A proline in an exposed loop sits at the heart of the binding site on this target, a PqqD family peptide modification chaperone from Nocardioides yefusunii. The starting design, an 81-residue minibinder, gathers hydrophobic side chains from its first two helices around that ring. All structures and outcomes here are computed predictions, not measurements.

Target sequence: MSNAADAPLPAAPAAGSGALSHSPDVAHTSVDPSGRHALVDLSSPSTPPRILAGPAAVIWECVDGSRDRAAVVAAVADEVGLSPDEVRDDVEGFVGELLGLGLLREGPA

Starting binder: SKILIKEFKKTFEEYQKTGSKEIALELLKVIKKIFNSMSDEEIAQHLVGEDAIEEFFSKDFKPPRLFLLEVINGLLYILLQ

A model of the two together, with the target as the first chain:
Amino acid sequence: MSNAADAPLPAAPAAGSGALSHSPDVAHTSVDPSGRHALVDLSSPSTPPRILAGPAAVIWECVDGSRDRAAVVAAVADEVGLSPDEVRDDVEGFVGELLGLGLLREGPA
Amino acid sequence: SKILIKEFKKTFEEYQKTGSKEIALELLKVIKKIFNSMSDEEIAQHLVGEDAIEEFFSKDFKPPRLFLLEVINGLLYILLQ
Repeated sequence: MSNAADAPLPAAPAAGSGALSHSPDVAHTSVDPSGRHALVDLSSPSTPPRILAGPAAVIWECVDGSRDRAAVVAAVADEVGLSPDEVRDDVEGFVGELLGLGLLREGPA
Repeated sequence: SKILIKEFKKTFEEYQKTGSKEIALELLKVIKKIFNSMSDEEIAQHLVGEDAIEEFFSKDFKPPRLFLLEVINGLLYILLQ
């Protein structure tokens, strides 16, 4: 809480700070040796399959059910050979997109 | 390759109609066959602009700069391979 020293709730403005996991409502598989993934959202059959490639696929792979957002940032940074600061906004932004689409779940802190 | 694309479209249509997890798993197997037996250029030619790949370039998707560059490079890789 950098600007609100007296905030009565430590409630992070970012929803959830617990471990990230792949949603159980998403069927997915690796589709080639380059690490691309296909995702089918079982909760929305009208939605076409999604293909995650490149950094998107790396983020998906780094969500293993045991890592919170910061740990996913660190794991992605290590995988792509950058510092966490260099990738943080990108990774957190995409994780937020996946959460908003229901492709990831985030547990309680 | 045309046989696999027909199989994909048929399986996807059946999945959309039924919502069946079993059909979704079959759809993933067909997608895997496509990616393992077709060139990225051929996949892009038949599936880009289809609903299967659209979400990366949805007008509502605004990836961060790093991911925009990597997503574009990934699609260029698919289109140029």

Each trial alters the template, meaning the best design so far. Substitutions always refer to the binder.

## Trial 1: Leu27 and Glu55

Leu27 in helix 2 rests on target Pro49, while Glu55 in helix 4 has no lasting contact. What do L27H and E55Y do?

The variant underperforms in silico. The binder shifts, His27 still meets Pro49, and Tyr55 finds no partner. Polar histidine may suit the proline ring less well than leucine.

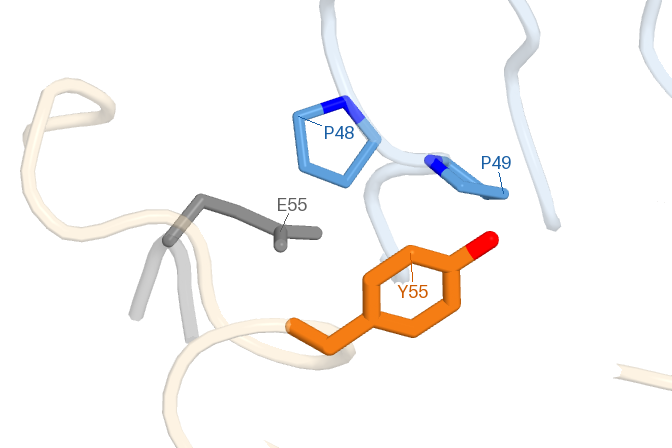
E55Y near target Pro48 and Pro49, with the old side chain gray, the new one orange and the target blue. These views use one predicted model apiece and draw its polar contacts as dashes; the text follows the consensus of the predictions, so the two can differ.

## Trial 2: Ala24 and Asp51

Ala24 in helix 2 grazes target Val40 and Leu42; Asp51 in helix 4 has no steady partner. How do A24K and D51S fare?

They come out far behind in the prediction, with no reliable placement of the binder. A long, charged lysine probably fits poorly in this tight, nonpolar space.

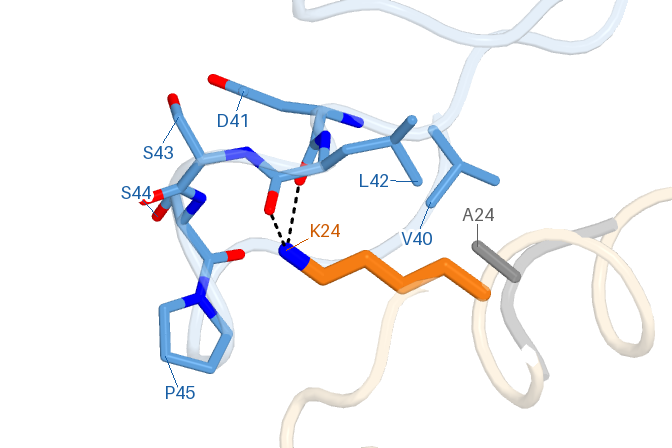
A24K beside the target stretch from Val40 to Pro45.

## Trial 3: Phe35 and Leu66

Phe35 in helix 2 lies against target Val31, Asp32, Arg36 and Ile51. Leu66, in a loop, makes no stable contact. What follows from F35G and L66Q?

The result is a large predicted loss, and the pose becomes uncertain. Glycine removes a broad packing surface and may also loosen the helix.

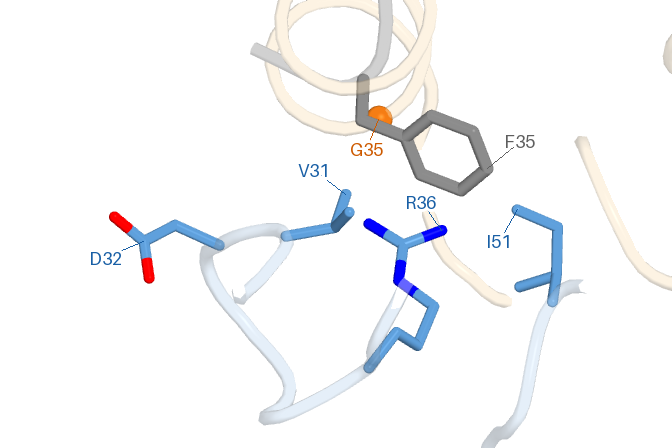
F35G with target Val31, Asp32, Arg36 and Ile51.

## Trial 4: Leu66 and Ile78

Leu66 is unengaged, and Ile78 in strand 2 brushes target Arg36. How do L66K and I78Q compare?

They rank worse. The binder moves, and neither new residue holds the target. So little direct contact is lost that it hardly explains the result.

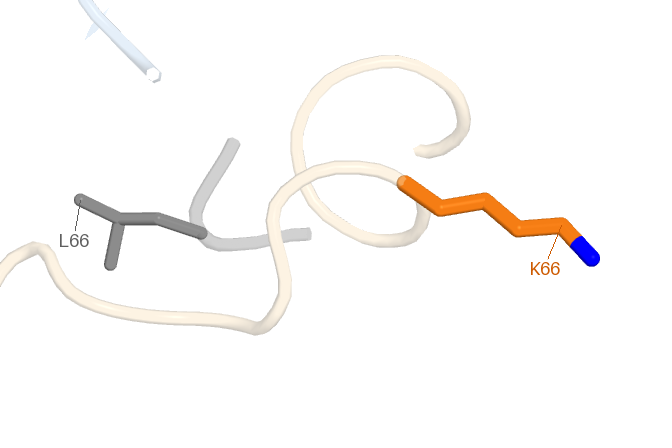
L66K, with the old binder overlaid on the new pose.

## Trial 5: Phe12 and Leu66

Phe12 in helix 1 covers target Pro48 and Pro49, whereas Leu66 has no regular partner. What happens with F12Q and L66I?

This pair outperforms the template by a wide margin in silico, and both substitutions are carried forward. Gln12 only skims the prolines, but Ile66 nestles against target Arg50, Leu52 and Phe94. Binder Pro64 gains target Ile59, and binder Phe67 and Leu69 form backbone hydrogen bonds with target Ile51 and Pro49, respectively.

Isoleucine branches close to the backbone and favors extended conformations, so it may help align strand 1 with the target. The share due to Gln12 is unknown.

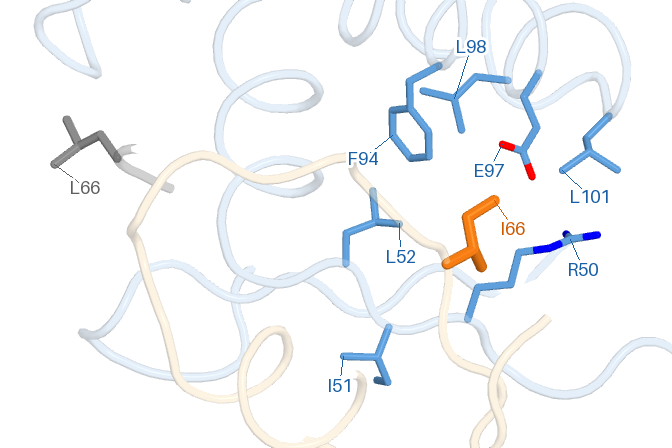
L66I among target Arg50, Leu52, Phe94 and their neighbors.

## Trial 6: Ile66 and Phe67

Ile66 contacts target Arg50, Leu52 and Phe94, and Phe67 pairs its backbone with target Ile51. What is the effect of I66E and F67W?

The design ranks far worse. Both positions disengage as the pose changes, and binder Phe61 leaves target Val80 and Val87. Charged glutamate probably suits the largely nonpolar patch poorly, and tryptophan's bulk may disturb the strand pairing.

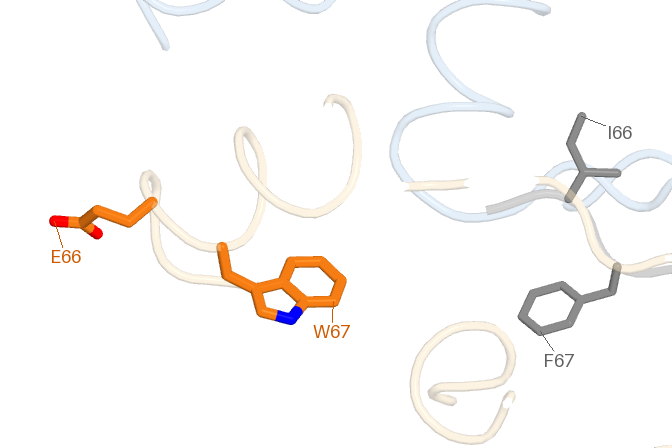
I66E and F67W, with the old binder overlaid on the new pose.

## Trial 7: Ile66 and Tyr77

Ile66 sits by target Leu52 and Phe94; Tyr77 in strand 2 has no steady contact. Where do I66L and Y77K lead?

They bring a large predicted loss. Neither new residue engages, and binder Pro64 leaves target Ala56 and Ile59. The shifted pose adds a salt bridge from binder Arg65 to target Glu97, without making up the difference. Leucine also lacked contact here in the starting design, suggesting that shape matters as well as hydrophobicity, though Lys77 may contribute.

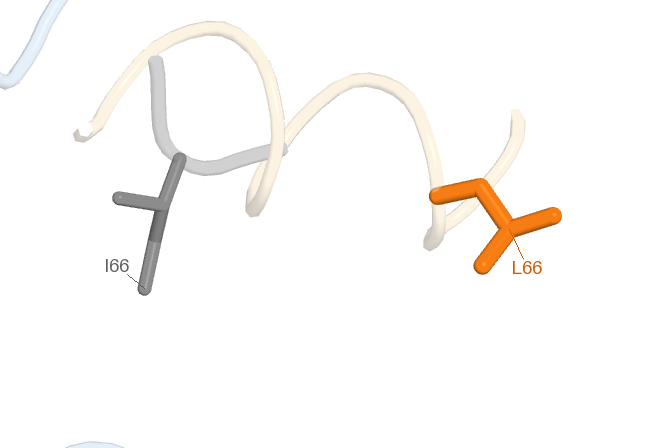
I66L, with the old binder overlaid on the new pose.

## Trial 8: Leu28 and Asn36

In helix 2, Leu28 spans target Ala27, His28, Thr29, Ala38 and Val40, and Asn36 hydrogen-bonds to the backbone of target Val31. What comes of L28Q and N36Q?

The variant falls far behind in the prediction, without a dependable pose. Burying a polar amide against these target strands is a plausible cause, although this trial cannot separate the substitutions.

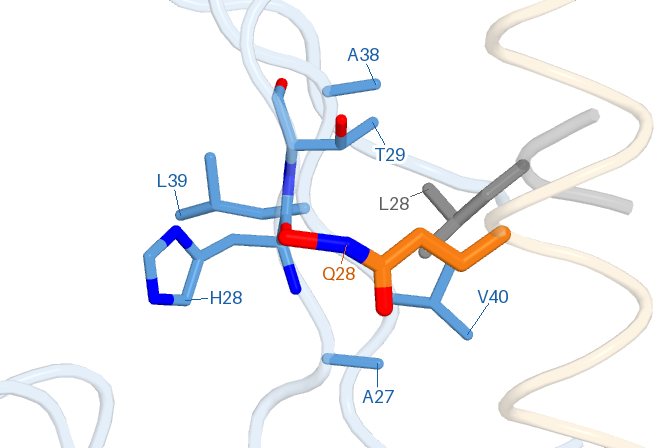
L28Q facing target Ala27, His28, Thr29, Ala38 and Val40.

## Trial 9: Tyr15 and Ile66

Tyr15 in helix 1 touches target Val40 and Pro45 and hydrogen-bonds to the backbone of target Asp41. Ile66 occupies the patch by target Phe94. How do Y15W and I66E rank?

They rank worse. In a shifted pose, Trp15 keeps the packing and adds target Leu42 but lacks the hydrogen bond, while Glu66 again disengages. Losing either the tyrosine hydroxyl or the isoleucine could account for this.

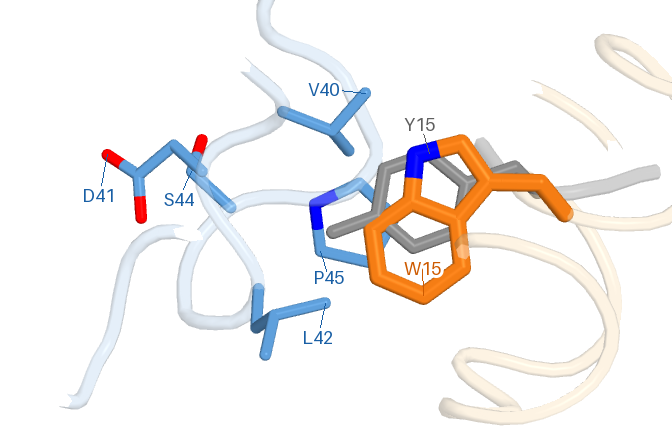
Y15W near target Val40, Asp41, Leu42 and Pro45.

## Trial 10: Lys59 and Ile66

Lys59, in a loop, has no consistent partner, while Ile66 meets target Arg50, Leu52 and Phe94. What do K59L and I66N produce?

They produce a predicted loss. Neither replacement holds the target, and the repositioned binder's Phe61 leaves target Pro55, Val80 and Val87. Small, polar asparagine probably cannot secure the loop as isoleucine does.

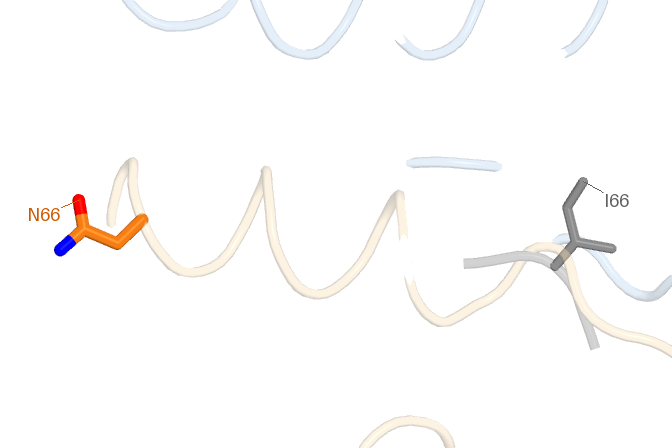
I66N, with the old binder overlaid on the new pose.

## Trial 11: Tyr15 and Ile66

Tyr15 bonds to the backbone of target Asp41, and Ile66 leans on target Leu52 and Phe94. What about Y15K with I66R?

The pair is expected to reduce affinity sharply, and no convincing pose emerges. Both substitutions put charge on nonpolar surfaces, and Arg66 might also repel target Arg50.

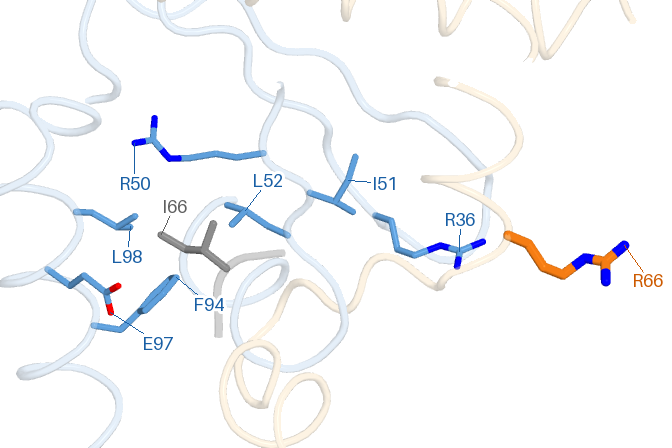
I66R overlaid on the earlier pose, near target Arg50, Leu52 and Phe94.

## Trial 12: Leu28 and Phe61

Leu28 covers the target strands around Thr29 and Val40. Phe61, in a loop, contacts target Pro55, Val80, Leu82, Val87 and Asp90. How do L28V and F61L perform?

They underperform in silico. Val28 keeps target Ala27, Thr29 and Val40 but loses His28 and Ala38. As the binder shifts, Leu61 moves to target Arg50, Phe94, Leu98 and Leu101, and binder Ile66 loses target Arg50 and Leu52. The smaller side chains seem unable to fill the original sites.

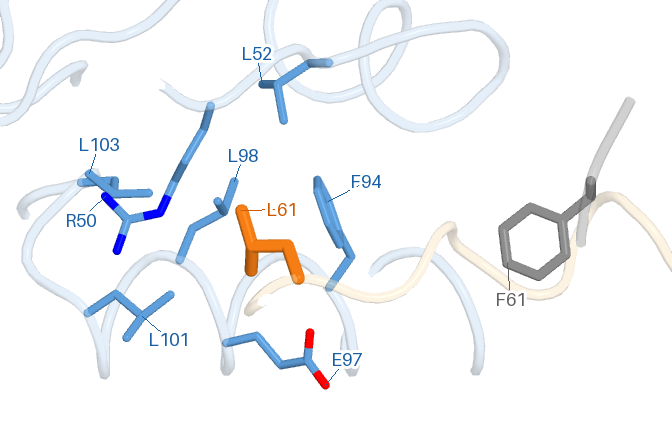
F61L near target Arg50, Phe94, Leu98 and Leu101.

## Trial 13: Pro64 and Gln81

The loop residue Pro64 rests on target Pro55, Ala56, Ile59, Asp90 and Phe94, and the terminal Gln81 grazes target Arg50. What changes with P64I and Q81Y?

The design comes out behind in the prediction. Ile64 retains only target Asp90, and Tyr81 just reaches target Glu97. Proline's compact, rigid ring probably shapes the loop to fit between the target helices.

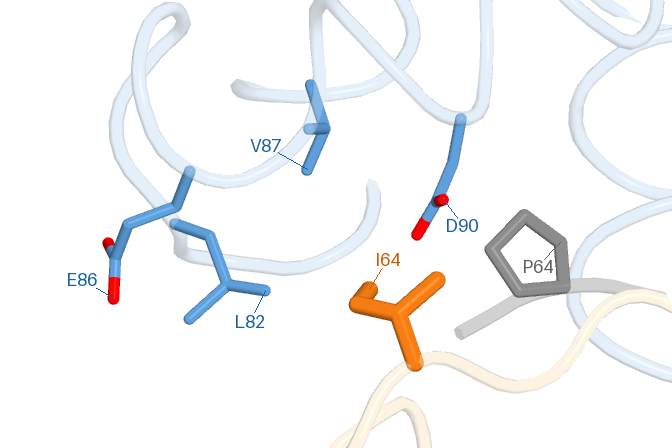
P64I beside target Leu82, Glu86, Val87 and Asp90.

## Trial 14: Lys62 and Leu69

Lys62, in the loop, lightly touches target Pro55 and Asp90. Leu69 in strand 1 lies on target Ile51 and pairs its backbone with target Pro49. What results from K62Q and L69Q?

The variant ranks far worse. Both residues lose contact, and the pose shifts, taking binder Phe61 from its pocket to target Leu101. Glutamine can make the same backbone bond, so leucine's nonpolar packing may be what holds the strand in place.

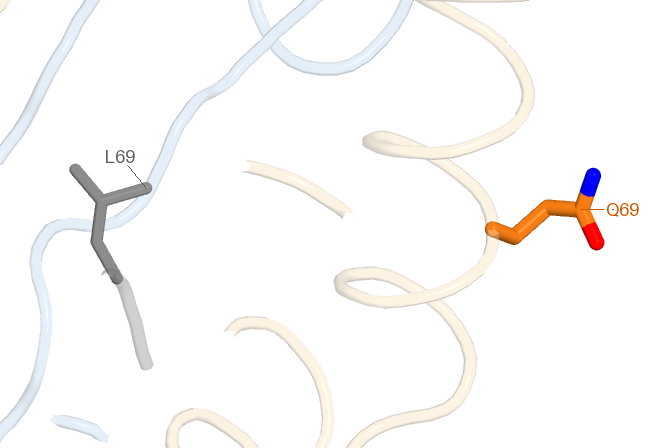
L69Q, with the old binder overlaid on the new pose.

## Trial 15: Lys62 and Gln81

Lys62 skims target Pro55 and Asp90, and Gln81 skims target Arg50. How does K62Q fare alongside Q81K?

The outcome is a predicted loss. Gln62 still brushes Asp90, Lys81 has no partner, and the shifted binder's Phe61 loses target Val80 and Val87. Removing a positive charge near Asp90 and adding one near Arg50 could both hurt. The steeper drop in trial 14 hints that L69Q carries its own cost.

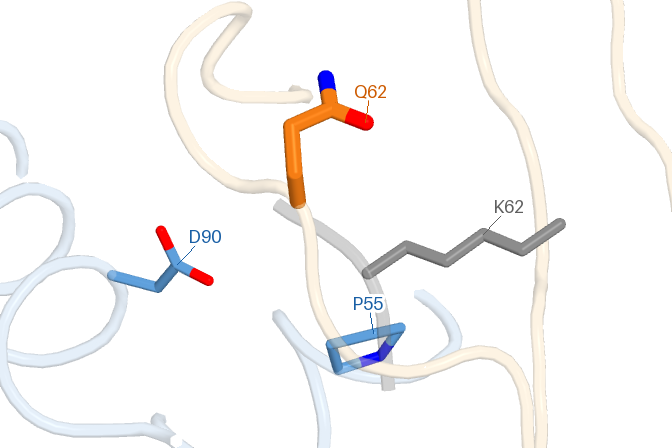
K62Q with target Pro55 and Asp90.

## Trial 16: Ile31 and Ser58

Ile31 in helix 2 fits against target Ala38 and Pro49, while Ser58, in a loop, grazes target Gly54. What do I31W and S58Y do?

They underperform badly in silico, leaving the pose unresolved. Either large ring could crowd the interface.

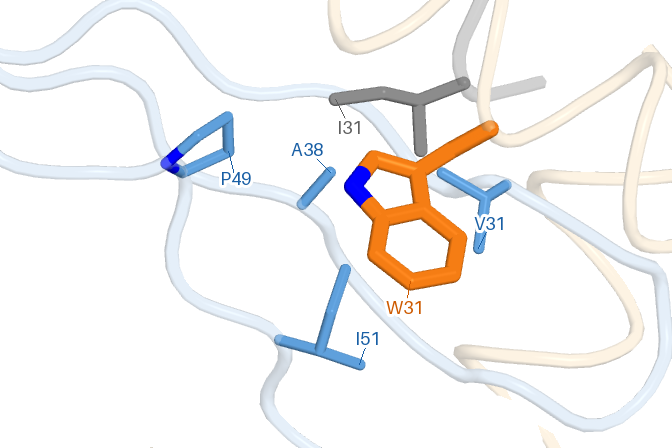
I31W overlaid on the earlier pose, near target Val31, Ala38, Pro49 and Ile51.

## Trial 17: Ile31 and Phe61

Ile31 meets target Ala38 and Pro49, and Phe61 occupies the pocket around target Val80 and Val87. What follows from I31F and F61Y?

A large predicted loss follows, with no trustworthy pose. Both aromatics tried at position 31 accompany this outcome, suggesting limited room. Tyr61 may also bury a hydroxyl among nonpolar side chains.

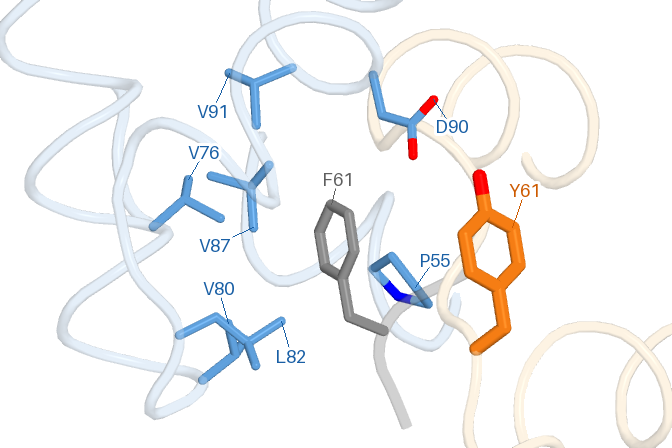
F61Y overlaid on the earlier pose, among target Pro55, Val76, Val80, Leu82 and Val87.

## Trial 18: Asn36 and Lys59

Asn36 hydrogen-bonds to the backbone of target Val31, and Lys59 has no lasting contact. How do N36Q and K59N compare with the template?

They come out far ahead in the prediction, and both join the template. Gln36 merely brushes Val31, and Asn59 has no steady partner. Binder Gln81 gains a hydrogen bond to target Arg50, while binder Ile31 and Phe35 lose target Ala38 and Arg36, respectively. These contacts do not readily explain so large a gain. Because N36Q is tolerated here, L28Q becomes the likelier cause in trial 8.

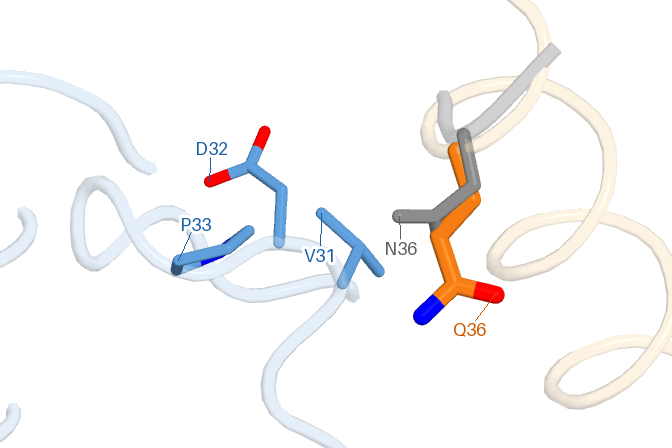
N36Q beside target Val31, Asp32 and Pro33.

## Trial 19: Leu69 and Glu70

In strand 1, Leu69 contacts target Ile51 and the backbone of target Pro49, and Glu70 rests on target Pro48. What happens with L69S and E70V?

The design ranks far worse. Ser69 disengages, Val70 only grazes Ile51, and the shift pulls binder Phe56 off target Arg36, Ile51 and Ala53. As with glutamine, a polar residue at 69 seems unable to support the strand pairing.

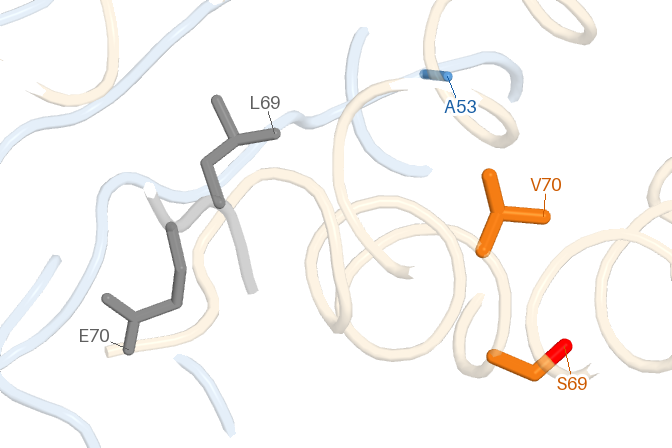
L69S and E70V, with target Ala53 drawn.

## What the target wants

The best design comes from trial 18 and carries F12Q, N36Q, K59N and L66I. It ranks far better than the start and has a confidently modelled interface.

Final binder: SKILIKEFKKTQEEYQKTGSKEIALELLKVIKKIFQSMSDEEIAQHLVGEDAIEEFFSNDFKPPRIFLLEVINGLLYILLQ

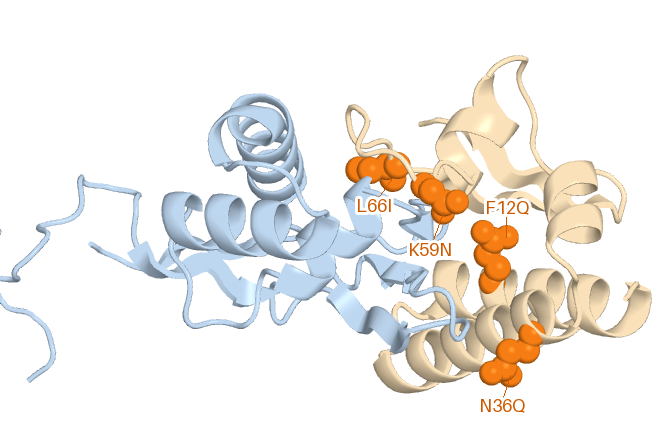
The final complex, with the target pale blue, the binder pale orange and side chains that differ from the start as orange spheres.

Every trial pairs two substitutions, so preferences at single positions remain inferences. On the binder's helices, the predictions favor Tyr15 for packing and a hydrogen bond to the backbone of target Asp41, a small residue at 24, aliphatic Leu27, Leu28 and Ile31, and aromatic Phe35. Binder Phe8 on target Pro49, Phe56 on target Ile51 and the salt bridge from Asp40 to target Arg36 also contribute contacts but are untested.

In the binder's loop and strand, the predictions favor Phe61 in the pocket by target Val80 and Val87, rigid Pro64, and isoleucine specifically at 66, against target Leu52 and Phe94. Phe67 and Leu69 supply the backbone pairing, with a nonpolar side chain preferred at 69.

The predictions disfavor charged or polar replacements at 28, 66 and 69, aromatic bulk at 31, and smaller side chains at 28, 35 and 61.